User: How can a minibinder engage a surface where charged side chains, which favor water, lie beside greasy ones, which avoid it? The target is a CRM domain-containing protein from Fusobacteriota, possibly just one domain of it.

Target: MKLNSKQRDFLRKEAHDLDPIVRIGKDGMSHNLVESFLQAIESRELIKVKILQNSEVDKKEVAFELAEKTGSELVGIIGKTLIFYKENKDNPVVSEVLKKI

Starting binder: QSFREAFERFMERASQKELERAYRAFRRFARRQGLIPAEEEEEYDYYPAEELREKLEEMMEILEAAAAQ

Computed backbone of the complex, before any changes:
């Protein structure tokens, strides 16, 4: 789904109160990270990923790679936090409201 | 109209970083002119290029509307 600017602003606002539930540590990109990401986003549609302080990944590079490998949308980057959205038509959470925007 | 044409040419050719710089400059200017709220919105470290183009077009429309008054 192609998101417009207002939809992205809404998602960033909705993400403000979320806790990051996926973390990127020293190992950076890995199959386990991708698998954990997919499990987390499937039931939530909108998640935050935290890059841990001891990680040396480039935050834009890892964010783009994660979005590509998971079929999710990179909604924002702020500090060490990455925000991703992926519609789950079988279990909509935020996508029903988002489509009204 | 000549300014609008230059803006559209910029939008077609601009890189991601040029769009980011333009957006932040336009937003800062519009805020100082009172055309958008002195603001509580967070600024993010990343916006996709297509979103930046949408945001820049919105800013341009605001400036054009203000100039028409």
């Amino acid at each position: 789904m192609k998101l417009n600017s207002k939809q992205r602003d809404f998602l960033r606002k909705e993400a403000h109160d979320l806790d990051p539930i996926v973390r990127i540590g020293k190992d950076g990109m890995s199959h386990n990270l991708v698998e954990s990401f997919l499990q987390a986003i499937e039931s939530r549609e909108l998640i935050k990923v935290k890059i841990l302080q001891n990680s040396e990944v480039d935050k834009k590079e890892v964010a783009f790679e994660l979005a590509e490998k998971t079929g999710s949308e990179l909604v924002g980057i702020i500090g060490k936090t990455l925000i991703f959205y992926k519609e789950n038509k079988d279990n909509p959470v935020v996508s029903e409201v988002l489509k009204k925007i | 109209q000549s300014f609008r044409e230059a803006f559209e040419r910029f939008m077609e050719r601009a890189s991601q970083k040029e769009l980011e710089r333009a957006y932040r400059a336009f937003r800062r200017f519009a805020r100082r002119q009172g055309l958008i709220p002195a603001e509580e919105e967070e600024e993010y470290d990343y916006y996709p290029a297509e979103e930046l183009r949408e945001k820049l077009e919105e800013m341009m429309e605001i400036l054009e509307a203000a100039a028409a008054q």

Model: The site combines helices rich in lysine and arginine with largely nonpolar strands, and any charge taken out of water needs a new partner. All structures and outcomes here are computed, not measured. Each round edits the incumbent, the best design so far.

User: What does E58Q do in the binder's third helix?

Model: The starting binder cannot be placed reliably on the target, so E58 has no assignable contacts. Computed binding stays about the same. The placement remains uncertain, and the start stays the incumbent.

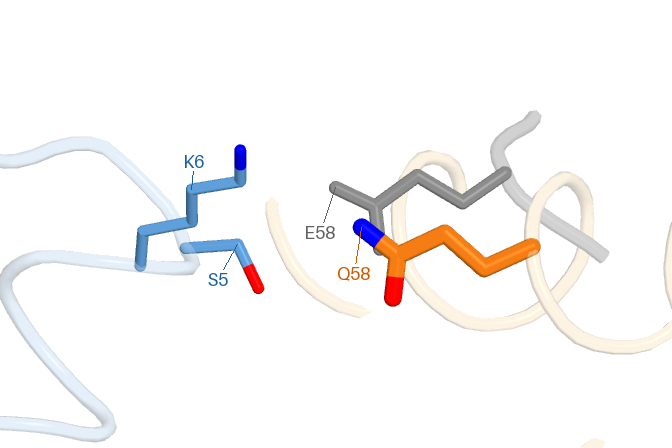
E58Q near target S5 and K6, with the old side chain gray, the new one orange and target residues blue. Only one of the repeated predictions is pictured each time, with dashes for its possible hydrogen bonds; the text counts only contacts that most of the models share.

User: What about Q1M/E51D?

Model: Q1 begins the binder and E51 sits in its third helix, neither with known partners. The variant is predicted to bind more tightly and becomes the incumbent. A defined pose appears, with D51 resting against target S5 and R8 and forming salt bridges to target R8 and R12. M1 makes no lasting contact, so D51 is the likelier cause, though this round cannot separate them.

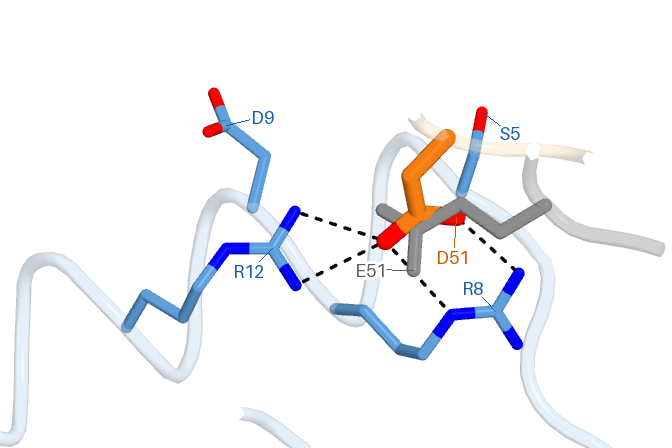
E51D with target S5, R8, D9 and R12.

User: And R31E, in the second helix?

Model: R31 has no consistent contact with the target. Predicted affinity rises, and the edit is kept. E31 finds no partner either, so contacts do not explain the gain. A more negative binder may suit this positively charged site.

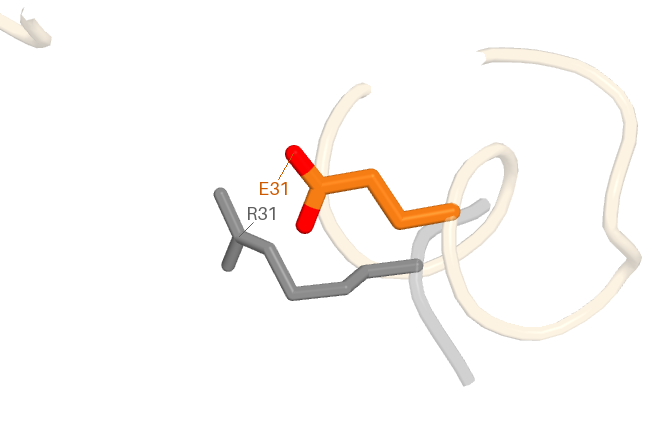
R31E, with no target residue close enough to draw.

User: How does D45E/D51Y fare?

Model: In the binder's loop, D45 forms a salt bridge with target K59, touches target I78 and hydrogen bonds to the target backbone at I77 and G79. D51 holds the two arginines and hydrogen bonds to target S5. Computed binding goes down, so both edits are dropped. E45 keeps the loop contacts, while Y51 hydrogen bonds to target D9 but loses both salt bridges, a plausible source of the cost.

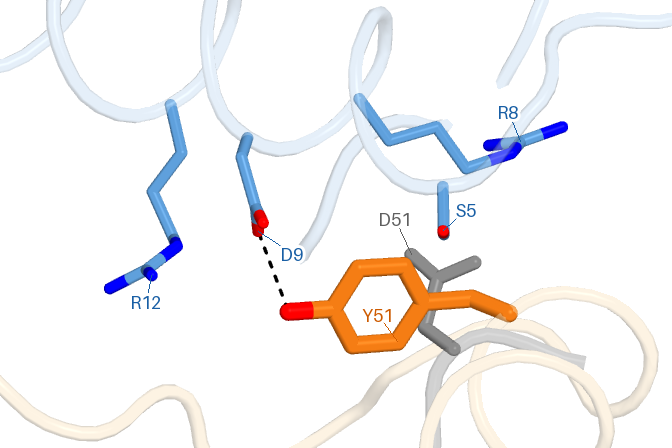
D51Y with target S5, R8, D9 and R12.

User: What happens with D51E alone?

Model: D51 engages target S5, R8 and R12. The variant is predicted to bind more weakly, and aspartate stays. E51 retains the salt bridges, but loses the hydrogen bonds to target S5 and brings its charge near target D9. The extra methylene probably positions the carboxylate less well.

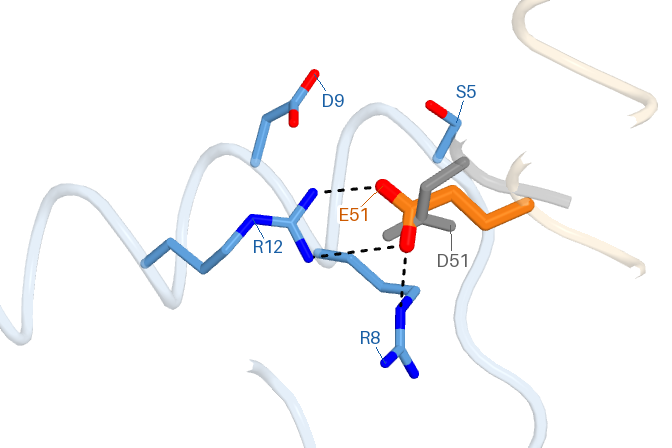
D51E with target S5, R8, D9 and R12.

User: What of E42L/E43I in the loop?

Model: E42 hydrogen bonds to target H16 and lies against it and target I78, which E43 only grazes. Predicted affinity is essentially unchanged, and the incumbent stands. L42 keeps only the contact with target I78, suggesting that the histidine bond is dispensable.

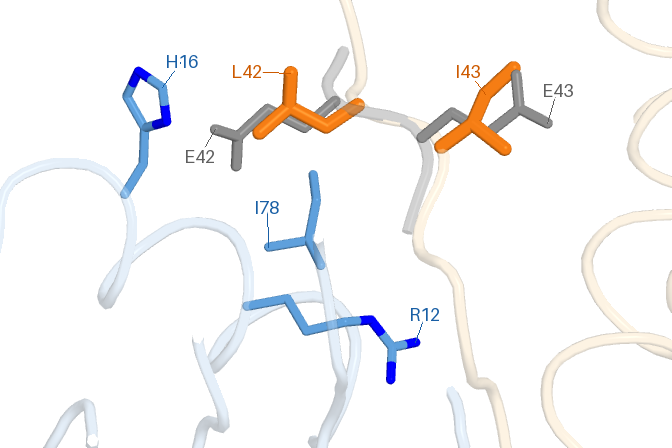
E42L/E43I with target R12, H16 and I78.

User: And Y44R/Y46R?

Model: In the same loop, Y44 lies against target R12, G76, I77, I78 and I83. Y46 covers target K60, F64, L74, G76 and I77, and pairs with the backbone of that isoleucine. Computed binding drops sharply, and the pair is discarded. No reliable pose remains. Arginines probably suit this largely nonpolar patch and its positive rim poorly, though neither edit can be blamed individually.

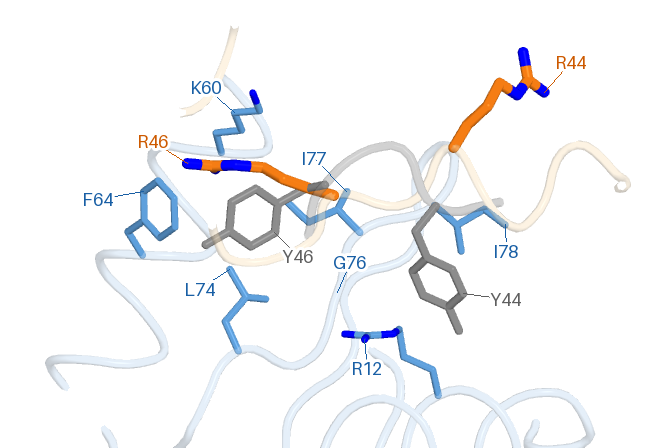
Y44R/Y46R laid onto the earlier design's pose, with target R12, K60, F64, L74, G76, I77 and I78.

User: What does K55G do?

Model: K55, in the third helix, forms a salt bridge with target D9 while sitting near the like charge of target R12. The edit is computed to be strongly unfavorable and is not kept. The binder's placement becomes uncertain. Glycine removes the charge pair and may also loosen the helix.

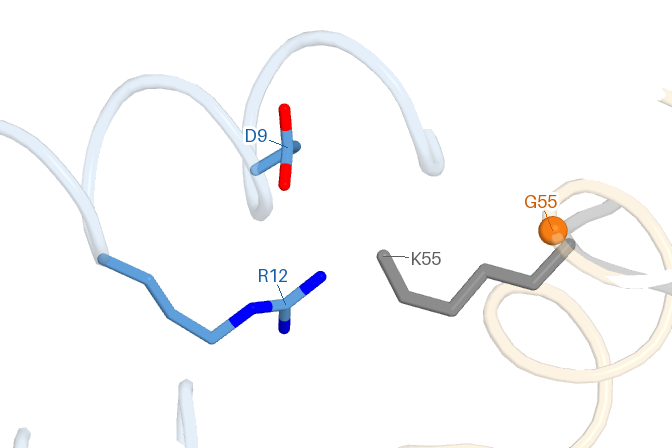
K55G with target D9 and R12.

User: How about D51Q?

Model: D51 pairs with target R8 and R12 and bonds to target S5. Predicted affinity falls steeply, so the incumbent remains. The variant has no dependable pose. A neutral amide cannot form salt bridges, which probably matters. Tyrosine is also neutral but costs less, perhaps because its packing and its bond to target D9 partly compensate.

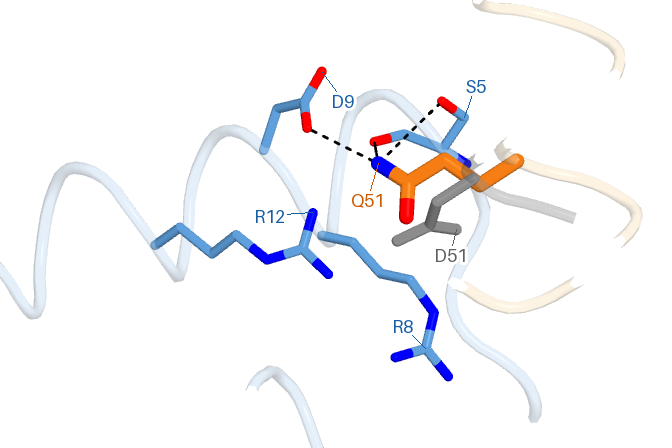
D51Q with target S5, R8, D9 and R12.

User: What comes of D45P/E50G?

Model: D45 links to target K59 and the backbone at target I77 and G79. E50, in the third helix, bonds through its backbone to target S5 and pairs with target R8. The variant is predicted to bind far worse and is set aside. It cannot be placed reliably. Proline lacks the amide hydrogen used in strand pairing, and each edit removes an acid, so either could be responsible.

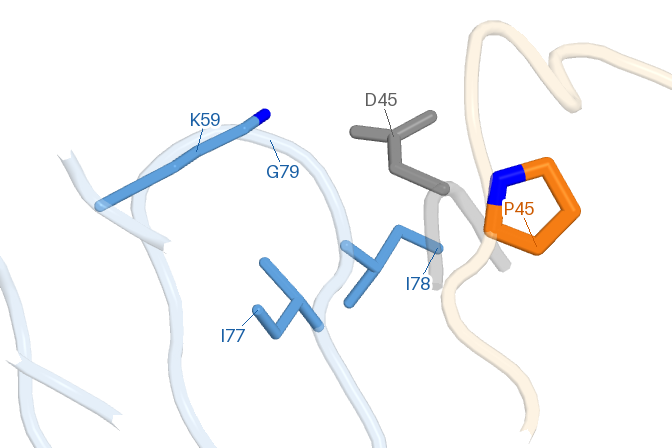
D45P laid onto the earlier design's pose, with target K59, I77, I78 and G79.

User: And A30L?

Model: A30, in the second helix, has no regular partner on the target. Computed binding holds level, and alanine stays. L30 also makes no lasting contact. A salt bridge appears between binder E58 and target K6, without evident benefit.

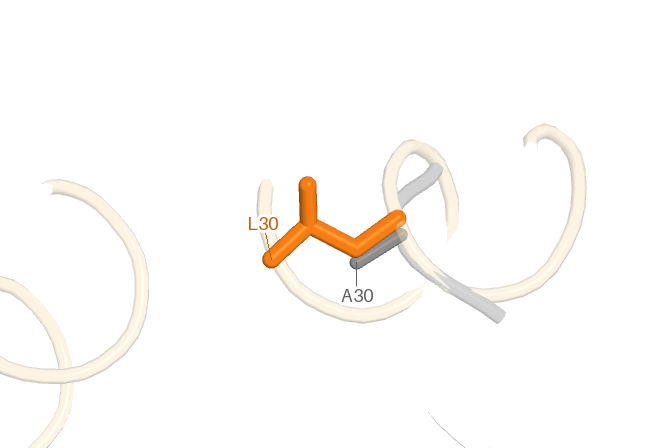
A30L, with no target residue near enough to show.

User: What about D45E/D51E?

Model: D45 pairs with target K59, and D51 with target R8 and R12. The design is predicted to bind worse and is not carried forward. Those salt bridges survive, but E51 again loses its hydrogen bonds to target S5 and approaches target D9. D51E alone could account for the decline, and D45E evidently does not rescue it.

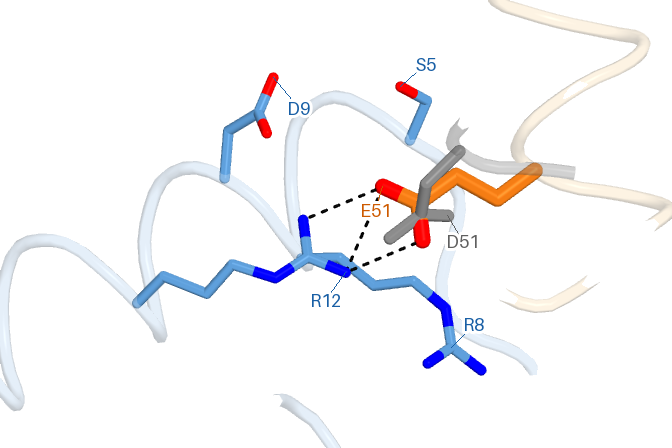
D51E beside target S5, R8, D9 and R12.

User: How does Y47I fare?

Model: Y47, in the loop, leans on target R12. Computed binding goes up, making this the incumbent. I47 touches the same arginine, while binder D45 gains packing against target K59 and I77, and binder Y44 loses some contacts. The smaller, branched side chain may let the loop settle differently, though the contacts give no clear explanation.

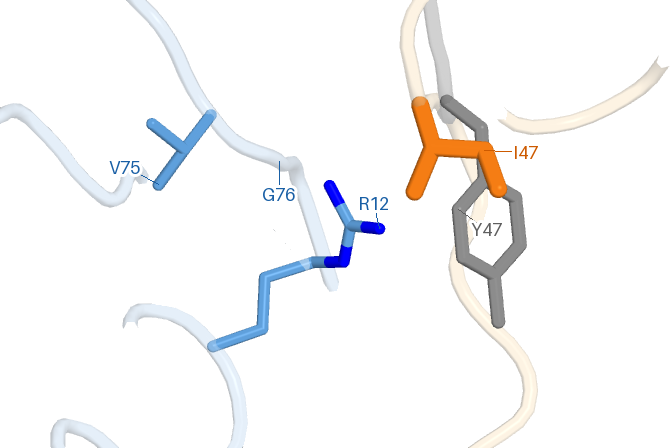
Y47I with target R12, V75 and G76.

User: And Y44M?

Model: Y44 now rests against target R12 and I78. The variant is predicted to bind much more weakly, so tyrosine stays. No trustworthy pose is left. Hydrophobicity alone seems insufficient here, perhaps because a flexible methionine cannot replace a flat ring lying against arginine and isoleucine.

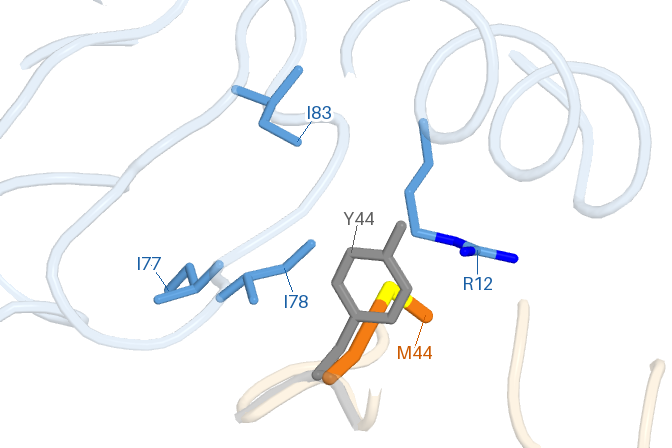
Y44M with target R12, I77, I78 and I83.

User: What does D51N/E54S do?

Model: D51 engages target S5, R8 and R12. E54, a helical turn away, touches target S5 and pairs with target K6. Predicted affinity falls a long way, and neither edit is kept. The pose becomes unreliable. Asparagine has aspartate's size without its charge, echoing D51Q, but losing the E54 salt bridge may contribute too.

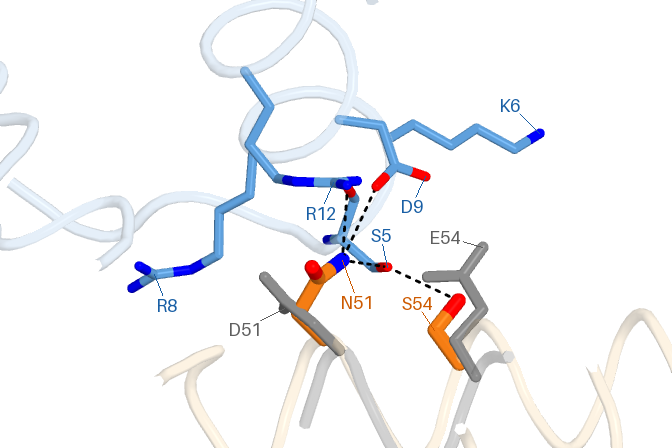
D51N/E54S with target S5, K6, R8, D9 and R12.

User: What about E42P/E43Y?

Model: E42 contacts target H16 and I78, and E43 just brushes the latter. The pair is computed to be favorable and joins the incumbent. P42 touches only target I78, which Y43 scarcely reaches. These contacts resemble those of E42L/E43I, so they do not explain the gain. Proline may stiffen the loop in a useful shape, but its effect is not isolated.

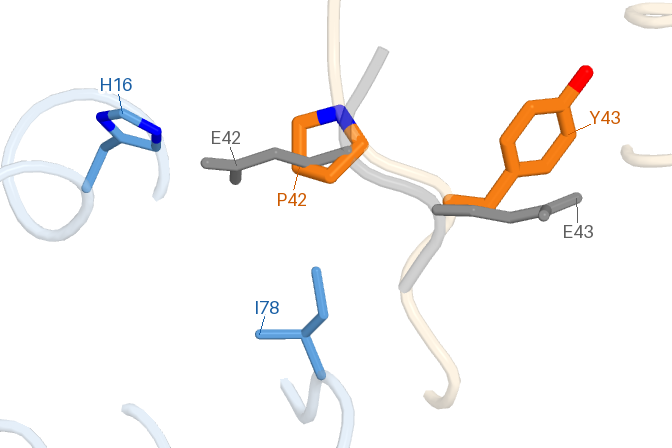
E42P/E43Y with target H16 and I78.

User: And A22G?

Model: A22, in the second helix, makes no persistent contact with the target. Predicted binding is about the same, and the incumbent stays. G22 has no partner either, which probably explains the tolerance.

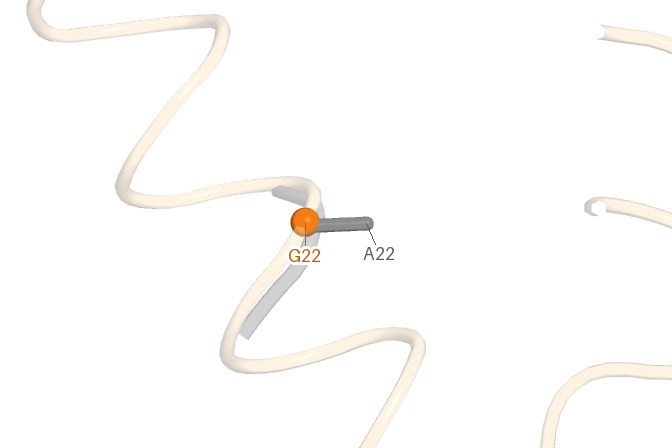
A22G, with no target residue within drawing distance.

User: Which design is best overall?

Model: It carries Q1M/R31E/E42P/E43Y/Y47I/E51D. It is predicted to bind far better than the start, with a confidently modelled interface.

Final binder: MSFREAFERFMERASQKELERAYRAFRRFAERQGLIPAEEEPYYDYIPAEDLREKLEEMMEILEAAAAQ

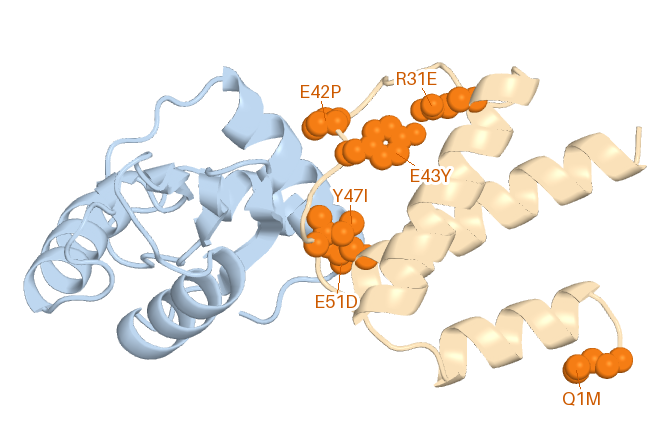
The whole final complex, with the target pale blue, the binder pale orange and side chains that differ from the start as orange spheres.

User: What does this target want from a binder?

Model: The predictions favor a loop lying along the target's strand, with binder positions 45 and 46 bonding to the backbone of target I77. They favor an acid at 45 for target K59, flanked by aromatic rings: Y44 against target R12 and I78, and Y46 over the patch around target F64 and L74. In that loop, isoleucine is preferred to tyrosine at 47, and P42 with Y43 is favored as a pair.

In the binder's third helix, they favor a short acid at 51, reaching target R8 and R12 while hydrogen bonding to target S5. Binder E50 adds a salt bridge to target R8, and binder K55 answers target D9. From the second helix, binder E20 pairs with target K60, and glutamate is preferred to arginine at 31.

The predictions argue against lengthening or neutralizing binder D51, replacing the ring at 44, or putting glycine at 55. Arginines at 44 and 46, and proline at 45 with glycine at 50, are also disfavored as pairs.